Q: A tyrosine sits on a helix beside an exposed strand of the target, a BolA-like protein from Pezizomycotina. How does this 71-residue minibinder meet that site?

The target sequence is: MEDAIREKITTHLAPRTLQIHNDSHLHAHHSAMRGVTSRETHFRVVISSDAFKGKMQPARHRLVYGLLKDEMAKEGGIHALQLRTMTLEEEDKRREKEEEAEERARTCKD

The starting binder is: GPPPVYRRVIIYQNEKGDWMAKFFAENKPEFILIFELGAKSAEEAIADARDFLDGAPGVTYLVGDKPEDDQ

Computed backbone of the complex, before any changes:
């Protein structure tokens, strides 16, 4: 399942950043032990791509959602999908804010 | 099978303060869709979620704590 997600996202969006986290272990105690044997049902996906430039968040999410609809519809496929989408500019700004917050934390009086 | 029909969206902040939208489908109650939004307020997050659903009528938007619903 992860490979299918990676292939579709890479092919259609040419991402600078693509992180796919299998969070199925957060749900494994019940579903996996009761006859659902797939360990690839819960995914958190982070994507940065220039293909998102000029698109509002809803349009980006519809684009990604549409690419993965077969994987979500398939038995034993994606049951939970968490998405974060960023333009390259947004990713750079997010990284810059994180670095500023880290610096403030180091210099902030405790 | 048929596509999800979303009727309820919960808007909440994660531990980092990022606005999240969790979508619940009426016809697939076990299916979970979560968007990490670039919103700066609950109102903007609701607007983004409504736009994703293309303004579909009959959708309830609630602002609350992070849902505990892995059961």
């Amino acid at each position: 399942m992860e490979d299918a997600i990676r292939e579709k996202i890479t092919t259609h969006l040419a991402p600078r950043t693509l992180q796919i986290h299998n969070d199925s272990h957060l749900h494994a105690h019940h579903s996996a032990m009761r006859g659902v044997t797939s360990r690839e049902t819960h995914f958190r996906v982070v994507i940065s791509s220039d293909a998102f430039k000029g698109k509002m968040q809803p349009a980006r999410h519809r684009l990604v959602y549409g690419l993965l609809k077969d994987e979500m519809a398939k038995e034993g496929g994606i049951h939970a999908l968490q998405l974060r989408t960023m333009t390259l500019e947004e990713e750079d700004k997010r990284r810059e804010k994180e670095e500023e917050a880290e610096e403030r934390a180091r210099t902030c009086k405790d | 099978g048929p596509p999800p029909v979303y009727r309820r969206v919960i808007i909440y902040q994660n531990e980092k303060g990022d606005w999240m939208a969790k979508f619940f489908a009426e016809n697939k109650p076990e299916f979970i869709l979560i968007f990490e939004l670039g919103a700066k307020s609950a109102e903007e997050a609701i607007a983004d979620a409504r736009d994703f659903l293309d303004g579909a009528p009959g959708v309830t938007y609630l602002v609350g704590d992070k849902p505990e619903d892995d059961q």

A: That tyrosine, target Y65, touches binder Y6, L33 and F52. The binder's third strand pairs with the target backbone at H79, L81 and L83, while its helix lies against target P58, H61 and R62. Every structure and binding effect here comes from computation rather than measurement.

Q: Each variant is compared with the best design so far, at first the starting binder. What do I34H and F35Q do together?

A: Predicted affinity decreases. In the binder's third strand, I34 rests against target Q82, and F35 against target H61 and L83. The variant cannot be placed reliably, so its contacts are unknown. Losing hydrophobic packing is a plausible cause, but the two mutations cannot be judged separately.

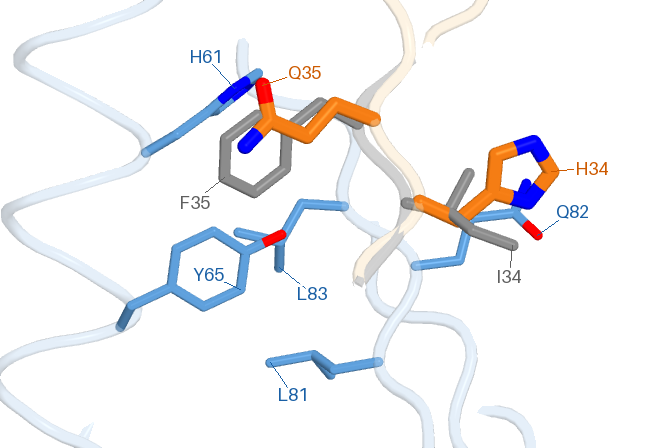
I34H and F35Q near target H61, Y65 and L81 to L83, with old side chains gray, new ones orange and target residues blue. Here and below, any dashes link polar atoms that lie close in one sampled model; the text counts only contacts that most of the models share.

Q: What about F52M, in the binder's helix?

A: It is predicted to bind more weakly. The F52 ring touches target P58, H61, R62 and Y65. Methionine's position is uncertain, but a flexible chain probably fills that space less well than a flat ring.

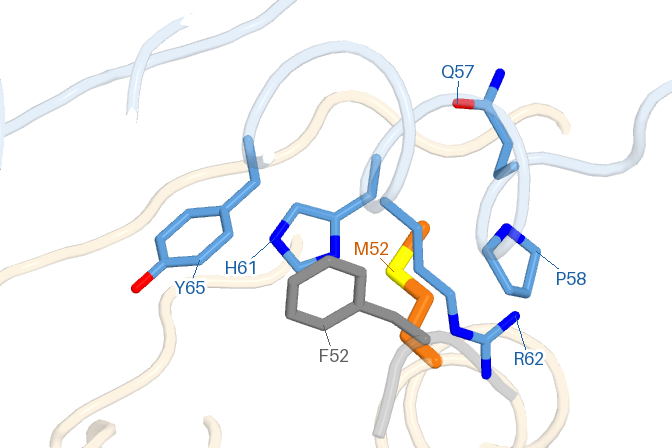
F52M beside target P58, H61, R62 and Y65.

Q: And Y6L with F52E?

A: This variant scores below the starting binder. Y6, in a binder loop, hydrogen-bonds to target Y65, which a leucine side chain cannot do, and glutamate puts a charge where F52 packs. Either could be costly, and there is no dependable structure to distinguish them.

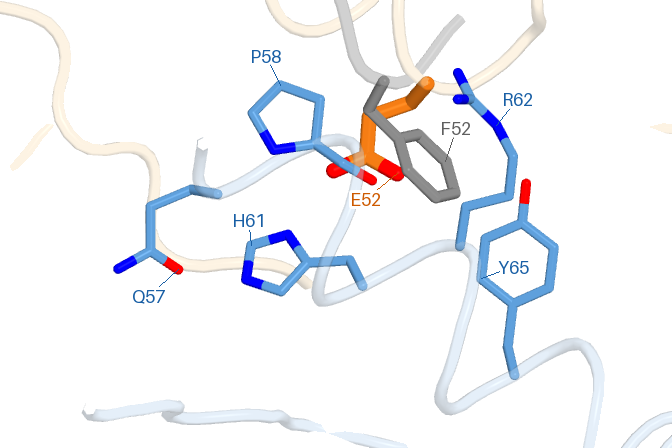
F52E with target P58, H61, R62 and Y65.

Q: What happens with E36K, in the third strand?

A: Predicted affinity decreases sharply. Binder E36 pairs with the backbone of target L83 and forms a salt bridge with target R84. The new arrangement is unresolved, but lysine would remove that attraction and bring a positive charge toward the arginine, which may explain the size of the drop.

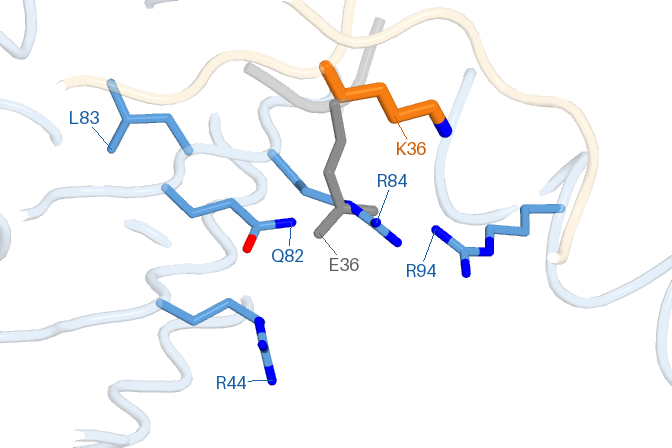
E36K among target Q82, L83, R84 and R94.

Q: How do L33V and I34L fare?

A: They are predicted to destabilize the complex. Binder L33 nestles against target Y65 and L81, while I34 lies on target Q82. Both replacements remain hydrophobic, so shape may matter: valine has less reach, and leucine lacks the beta branching that suits strands. With no clear placement, neither can be singled out.

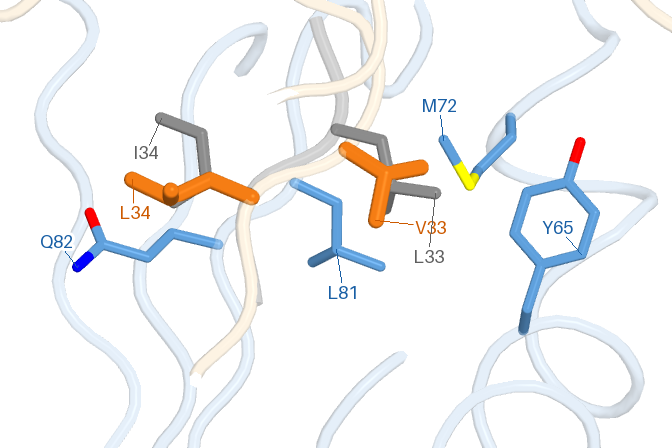
L33V and I34L near target Y65, M72, L81 and Q82.

Q: And L33Y alone?

A: Weaker binding is predicted. The variant has no trustworthy bound model, but the space that leucine occupies against target Y65 and L81 may not accommodate a larger ring with a polar tip.

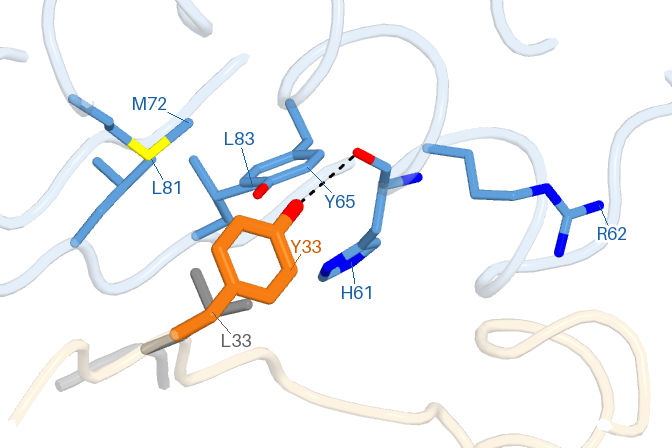
L33Y amid target H61, Y65, M72, L81 and L83.

Q: Back in the helix, what do D51E and F52L do?

A: The pair scores below the starting binder. Binder D51 touches target P58 and forms a salt bridge with target R62. Glutamate keeps that charge, whereas leucine gives up the broad face of F52. The lost ring is the likelier cause, given F52M, though the new contacts are undetermined.

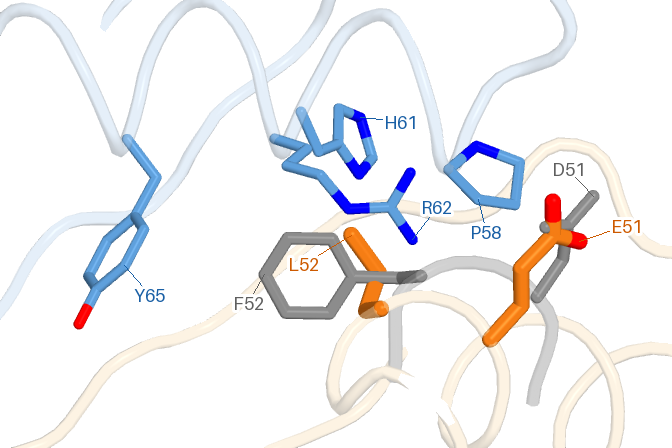
D51E and F52L beside target P58, H61, R62 and Y65.

Q: What does E36L do?

A: It is predicted to bind more weakly. Leucine cannot replace the salt bridge to target R84 or hydrogen-bond through its side chain. Its placement is unclear, but having no charge to repel arginine would fit a smaller loss than with lysine.

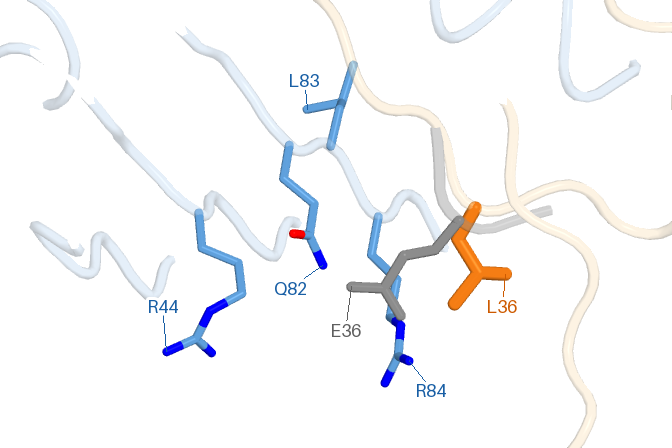
E36L near target R44, Q82, L83 and R84.

Q: How about the loop mutations K16E and D70E?

A: Predicted affinity is about unchanged, so neither is kept. Binder K16 has a salt bridge with target E98 but sits near the positive target R94. E16 loses both interactions, which may cancel, and only grazes target R84. Binder D70 brushes target H27, and E70 makes no lasting contact.

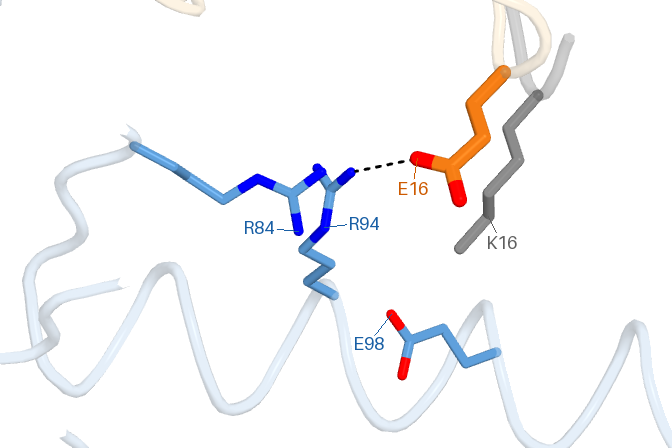
K16E with target R84, R94 and E98.

Q: And L33T?

A: This is predicted to destabilize the complex. Threonine suits strands, but it is shorter and more polar than leucine and probably covers target Y65 and L81 less well. No reliable structure is available to confirm that.

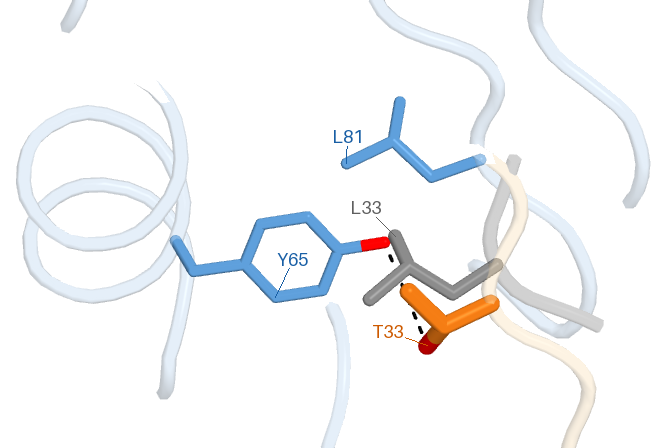
L33T beside target Y65 and L81.

Q: What about E36Y?

A: It scores about level with the starting binder, which remains the best design so far. Y36 gives up the salt bridge but still lies against target R84 and hydrogen-bonds to it. The pairing with target L83 stays, and a backbone hydrogen bond with target H61 appears. A polar contact with R84, which leucine cannot offer, may substitute for the charge.

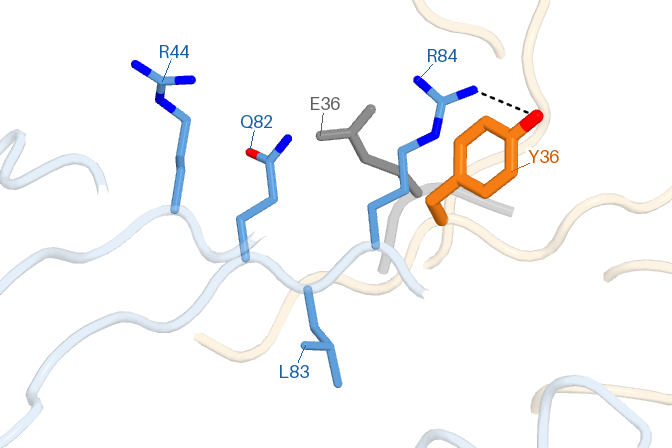
E36Y near target R44, Q82, L83 and R84.

Q: What does G38Q do, in the loop after that strand?

A: Predicted affinity increases greatly, making this the best design so far. Glycine hardly reaches target Q57, whereas glutamine packs against it and hydrogen-bonds to target E90. Binder F31 also gains contact with target I78. The long polar side chain seems to extend the interface by linking two helical parts of the target.

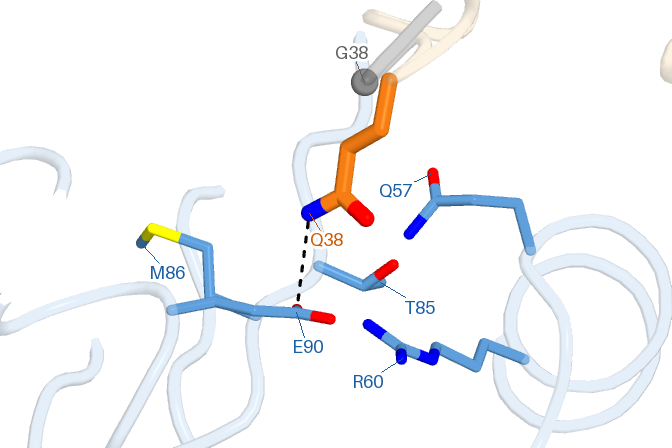
G38Q among target Q57, R60, T85 and E90.

Q: With Q38 in place, what do I34V and D51E do?

A: Predicted binding hardly changes, and they are not carried forward. V34 preserves the strand pairing and the contact with target Q82, and E51 preserves those with target P58 and R62. Elsewhere, binder E36 trades a hydrogen bond to target Q82 for a salt bridge with target R94, and binder F31 loses target I78. The conservative replacements appear to do the same jobs as the originals.

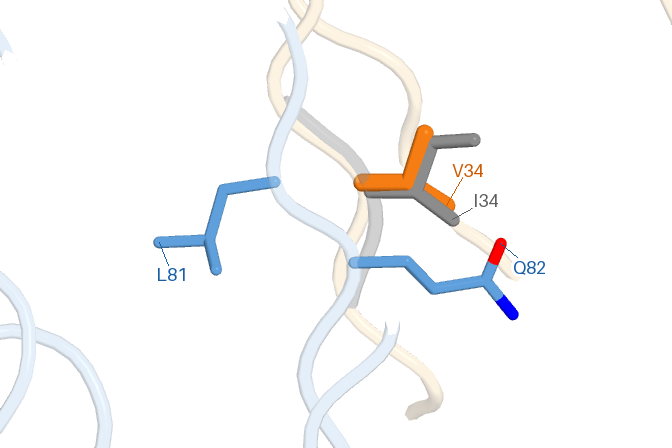
I34V beside target L81 and Q82.

Q: And Q38H?

A: It scores below the best design so far, so Q38 stays. Histidine touches target Q57 and E90 and hydrogen-bonds to Q57, but the hydrogen bond to E90 is gone. The stiffer ring may be unable to aim a donor at that carboxylate.

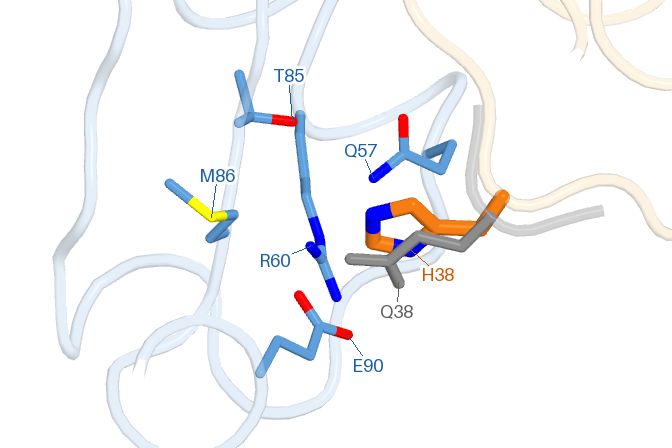
Q38H with target Q57, R60, T85 and E90.

Q: What happens with D18Y, in the binder's second strand?

A: The variant is predicted to bind more tightly and becomes the best design so far. The salt bridge from D18 to target R94 gives way to tyrosine packing against that arginine. Binder E36 picks up a salt bridge with R94 while losing its hydrogen bond to target Q82. The gain plausibly comes from R94 having both an aromatic neighbor and an acidic partner.

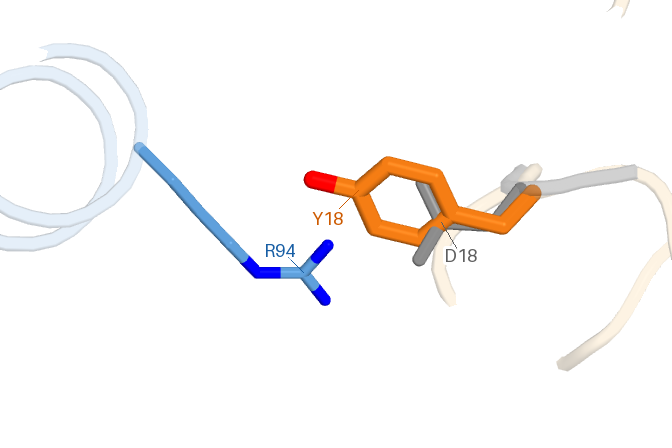
D18Y next to target R94.

Q: How does D51N compare?

A: Predicted affinity holds about steady, and D51 is retained. Asparagine keeps the contact with target P58 and the backbone hydrogen bond with target R62, and it replaces the salt bridge to R62 with a hydrogen bond. A neutral polar partner appears sufficient here.

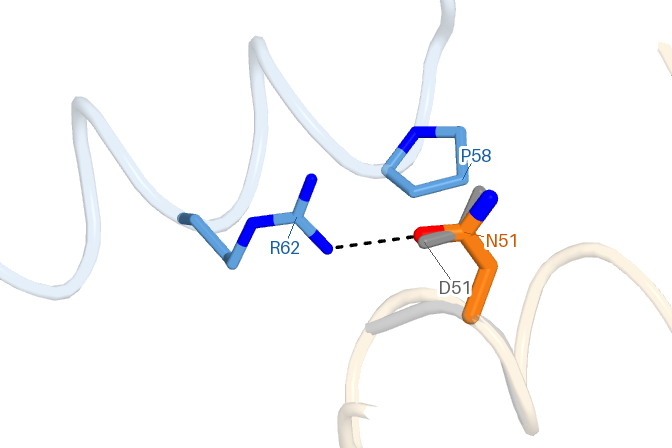
D51N beside target P58 and R62.

Q: What about F31V with D54E?

A: Together they are predicted to stabilize the complex, and both are kept. At the start of the third strand, F31 lies against target M72, I78 and H79, while V31 only skims M72 and H79. In a binder loop, D54 has no persistent contact, but the longer E54 reaches target R62. Binder K28 also gains a hydrogen bond to the backbone of target A73, and binder E30 settles against target H79. The benefit could come from glutamate's reach, from room for the neighboring loop to approach, or both.

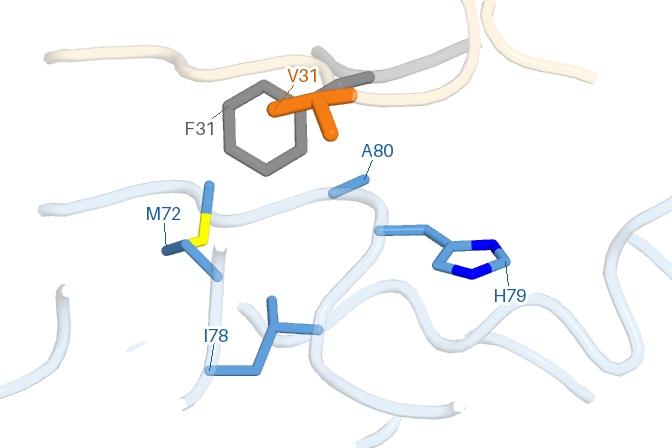
F31V near target M72, I78, H79 and A80.

Q: And I34T with Q38R?

A: This scores about the same as the best design so far and is set aside. T34 maintains the strand pairing and packing on target Q82. R38 stays against target Q57 and forms a salt bridge with target E90 in place of glutamine's hydrogen bond. Both roles seem preserved, although opposing effects could be hidden in the pair.

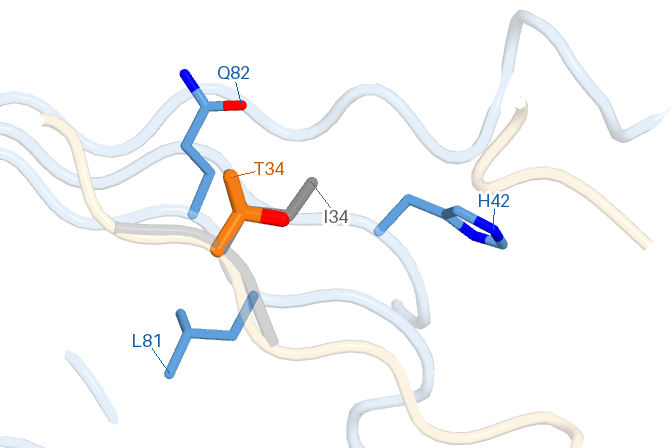
I34T with target H42, L81 and Q82.

Q: What do I32T and I34K do?

A: Predicted affinity increases, and both are carried forward. These strand positions keep their backbone bonds to target H79, L81 and L83. T32 loses isoleucine's packing on target A80, while K34 still lies along target Q82 and adds a hydrogen bond to it. Binder P4 and K28 gain packing on target M72 and A73 respectively, and binder E36 gains a backbone hydrogen bond with target Q57. Lysine's long chain and polar tip may suit Q82, but neither mutation is tested alone.

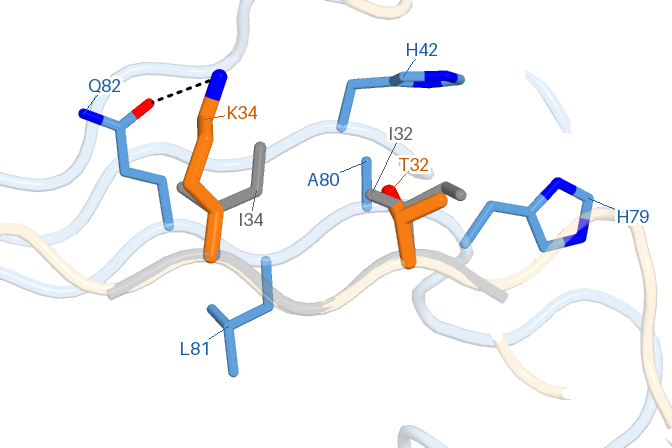
I32T and I34K near target H42 and H79 to Q82.

Q: Which design ranks highest overall?

A: The one carrying D18Y, F31V, I32T, I34K, G38Q and D54E. It is predicted to bind far more tightly than the starting binder, and its interface is modelled with confidence.

Its sequence is: GPPPVYRRVIIYQNEKGYWMAKFFAENKPEVTLKFELQAKSAEEAIADARDFLEGAPGVTYLVGDKPEDDQ

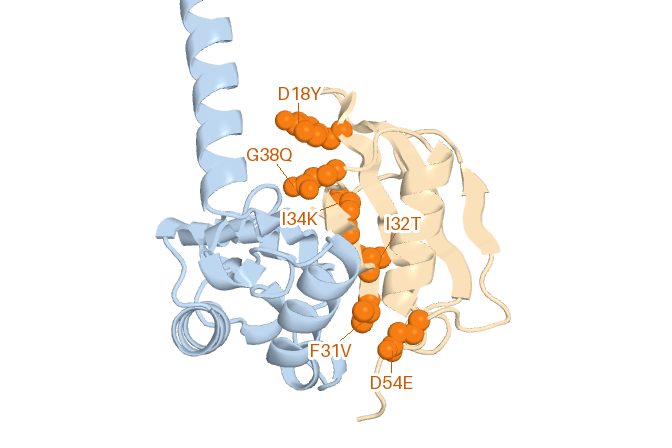
The whole final complex, with the target pale blue, the binder pale orange and side chains that differ from the start as orange spheres.

Q: What does this target want from a binder?

A: The predictions favor a strand whose backbone, at binder positions 32, 34 and 36, pairs with target H79, L81 and L83. Beside it, hydrophobic L33, F35 and F52 cover target H61, Y65, L81 and L83. Leucine at 33 and phenylalanine at 52 outrank every alternative tried, while the evidence for F35 and Y6 comes only from paired mutations.

Around that core, they favor a long hydrogen-bond donor at binder position 38 that reaches target Q57 and E90, with glutamine giving the largest predicted gain. The target's arginines suit acidic, neutral polar or aromatic partners: glutamate or tyrosine at binder 36 for R84, tyrosine at 18 for R94, and aspartate or asparagine at 51 for R62. Binder V31 with E54, and T32 with K34, are favored as pairs.

The predictions argue most strongly against lysine at binder 36. They also disfavor leucine there, glycine or histidine at 38, tyrosine or threonine at 33, and giving up the ring at 52.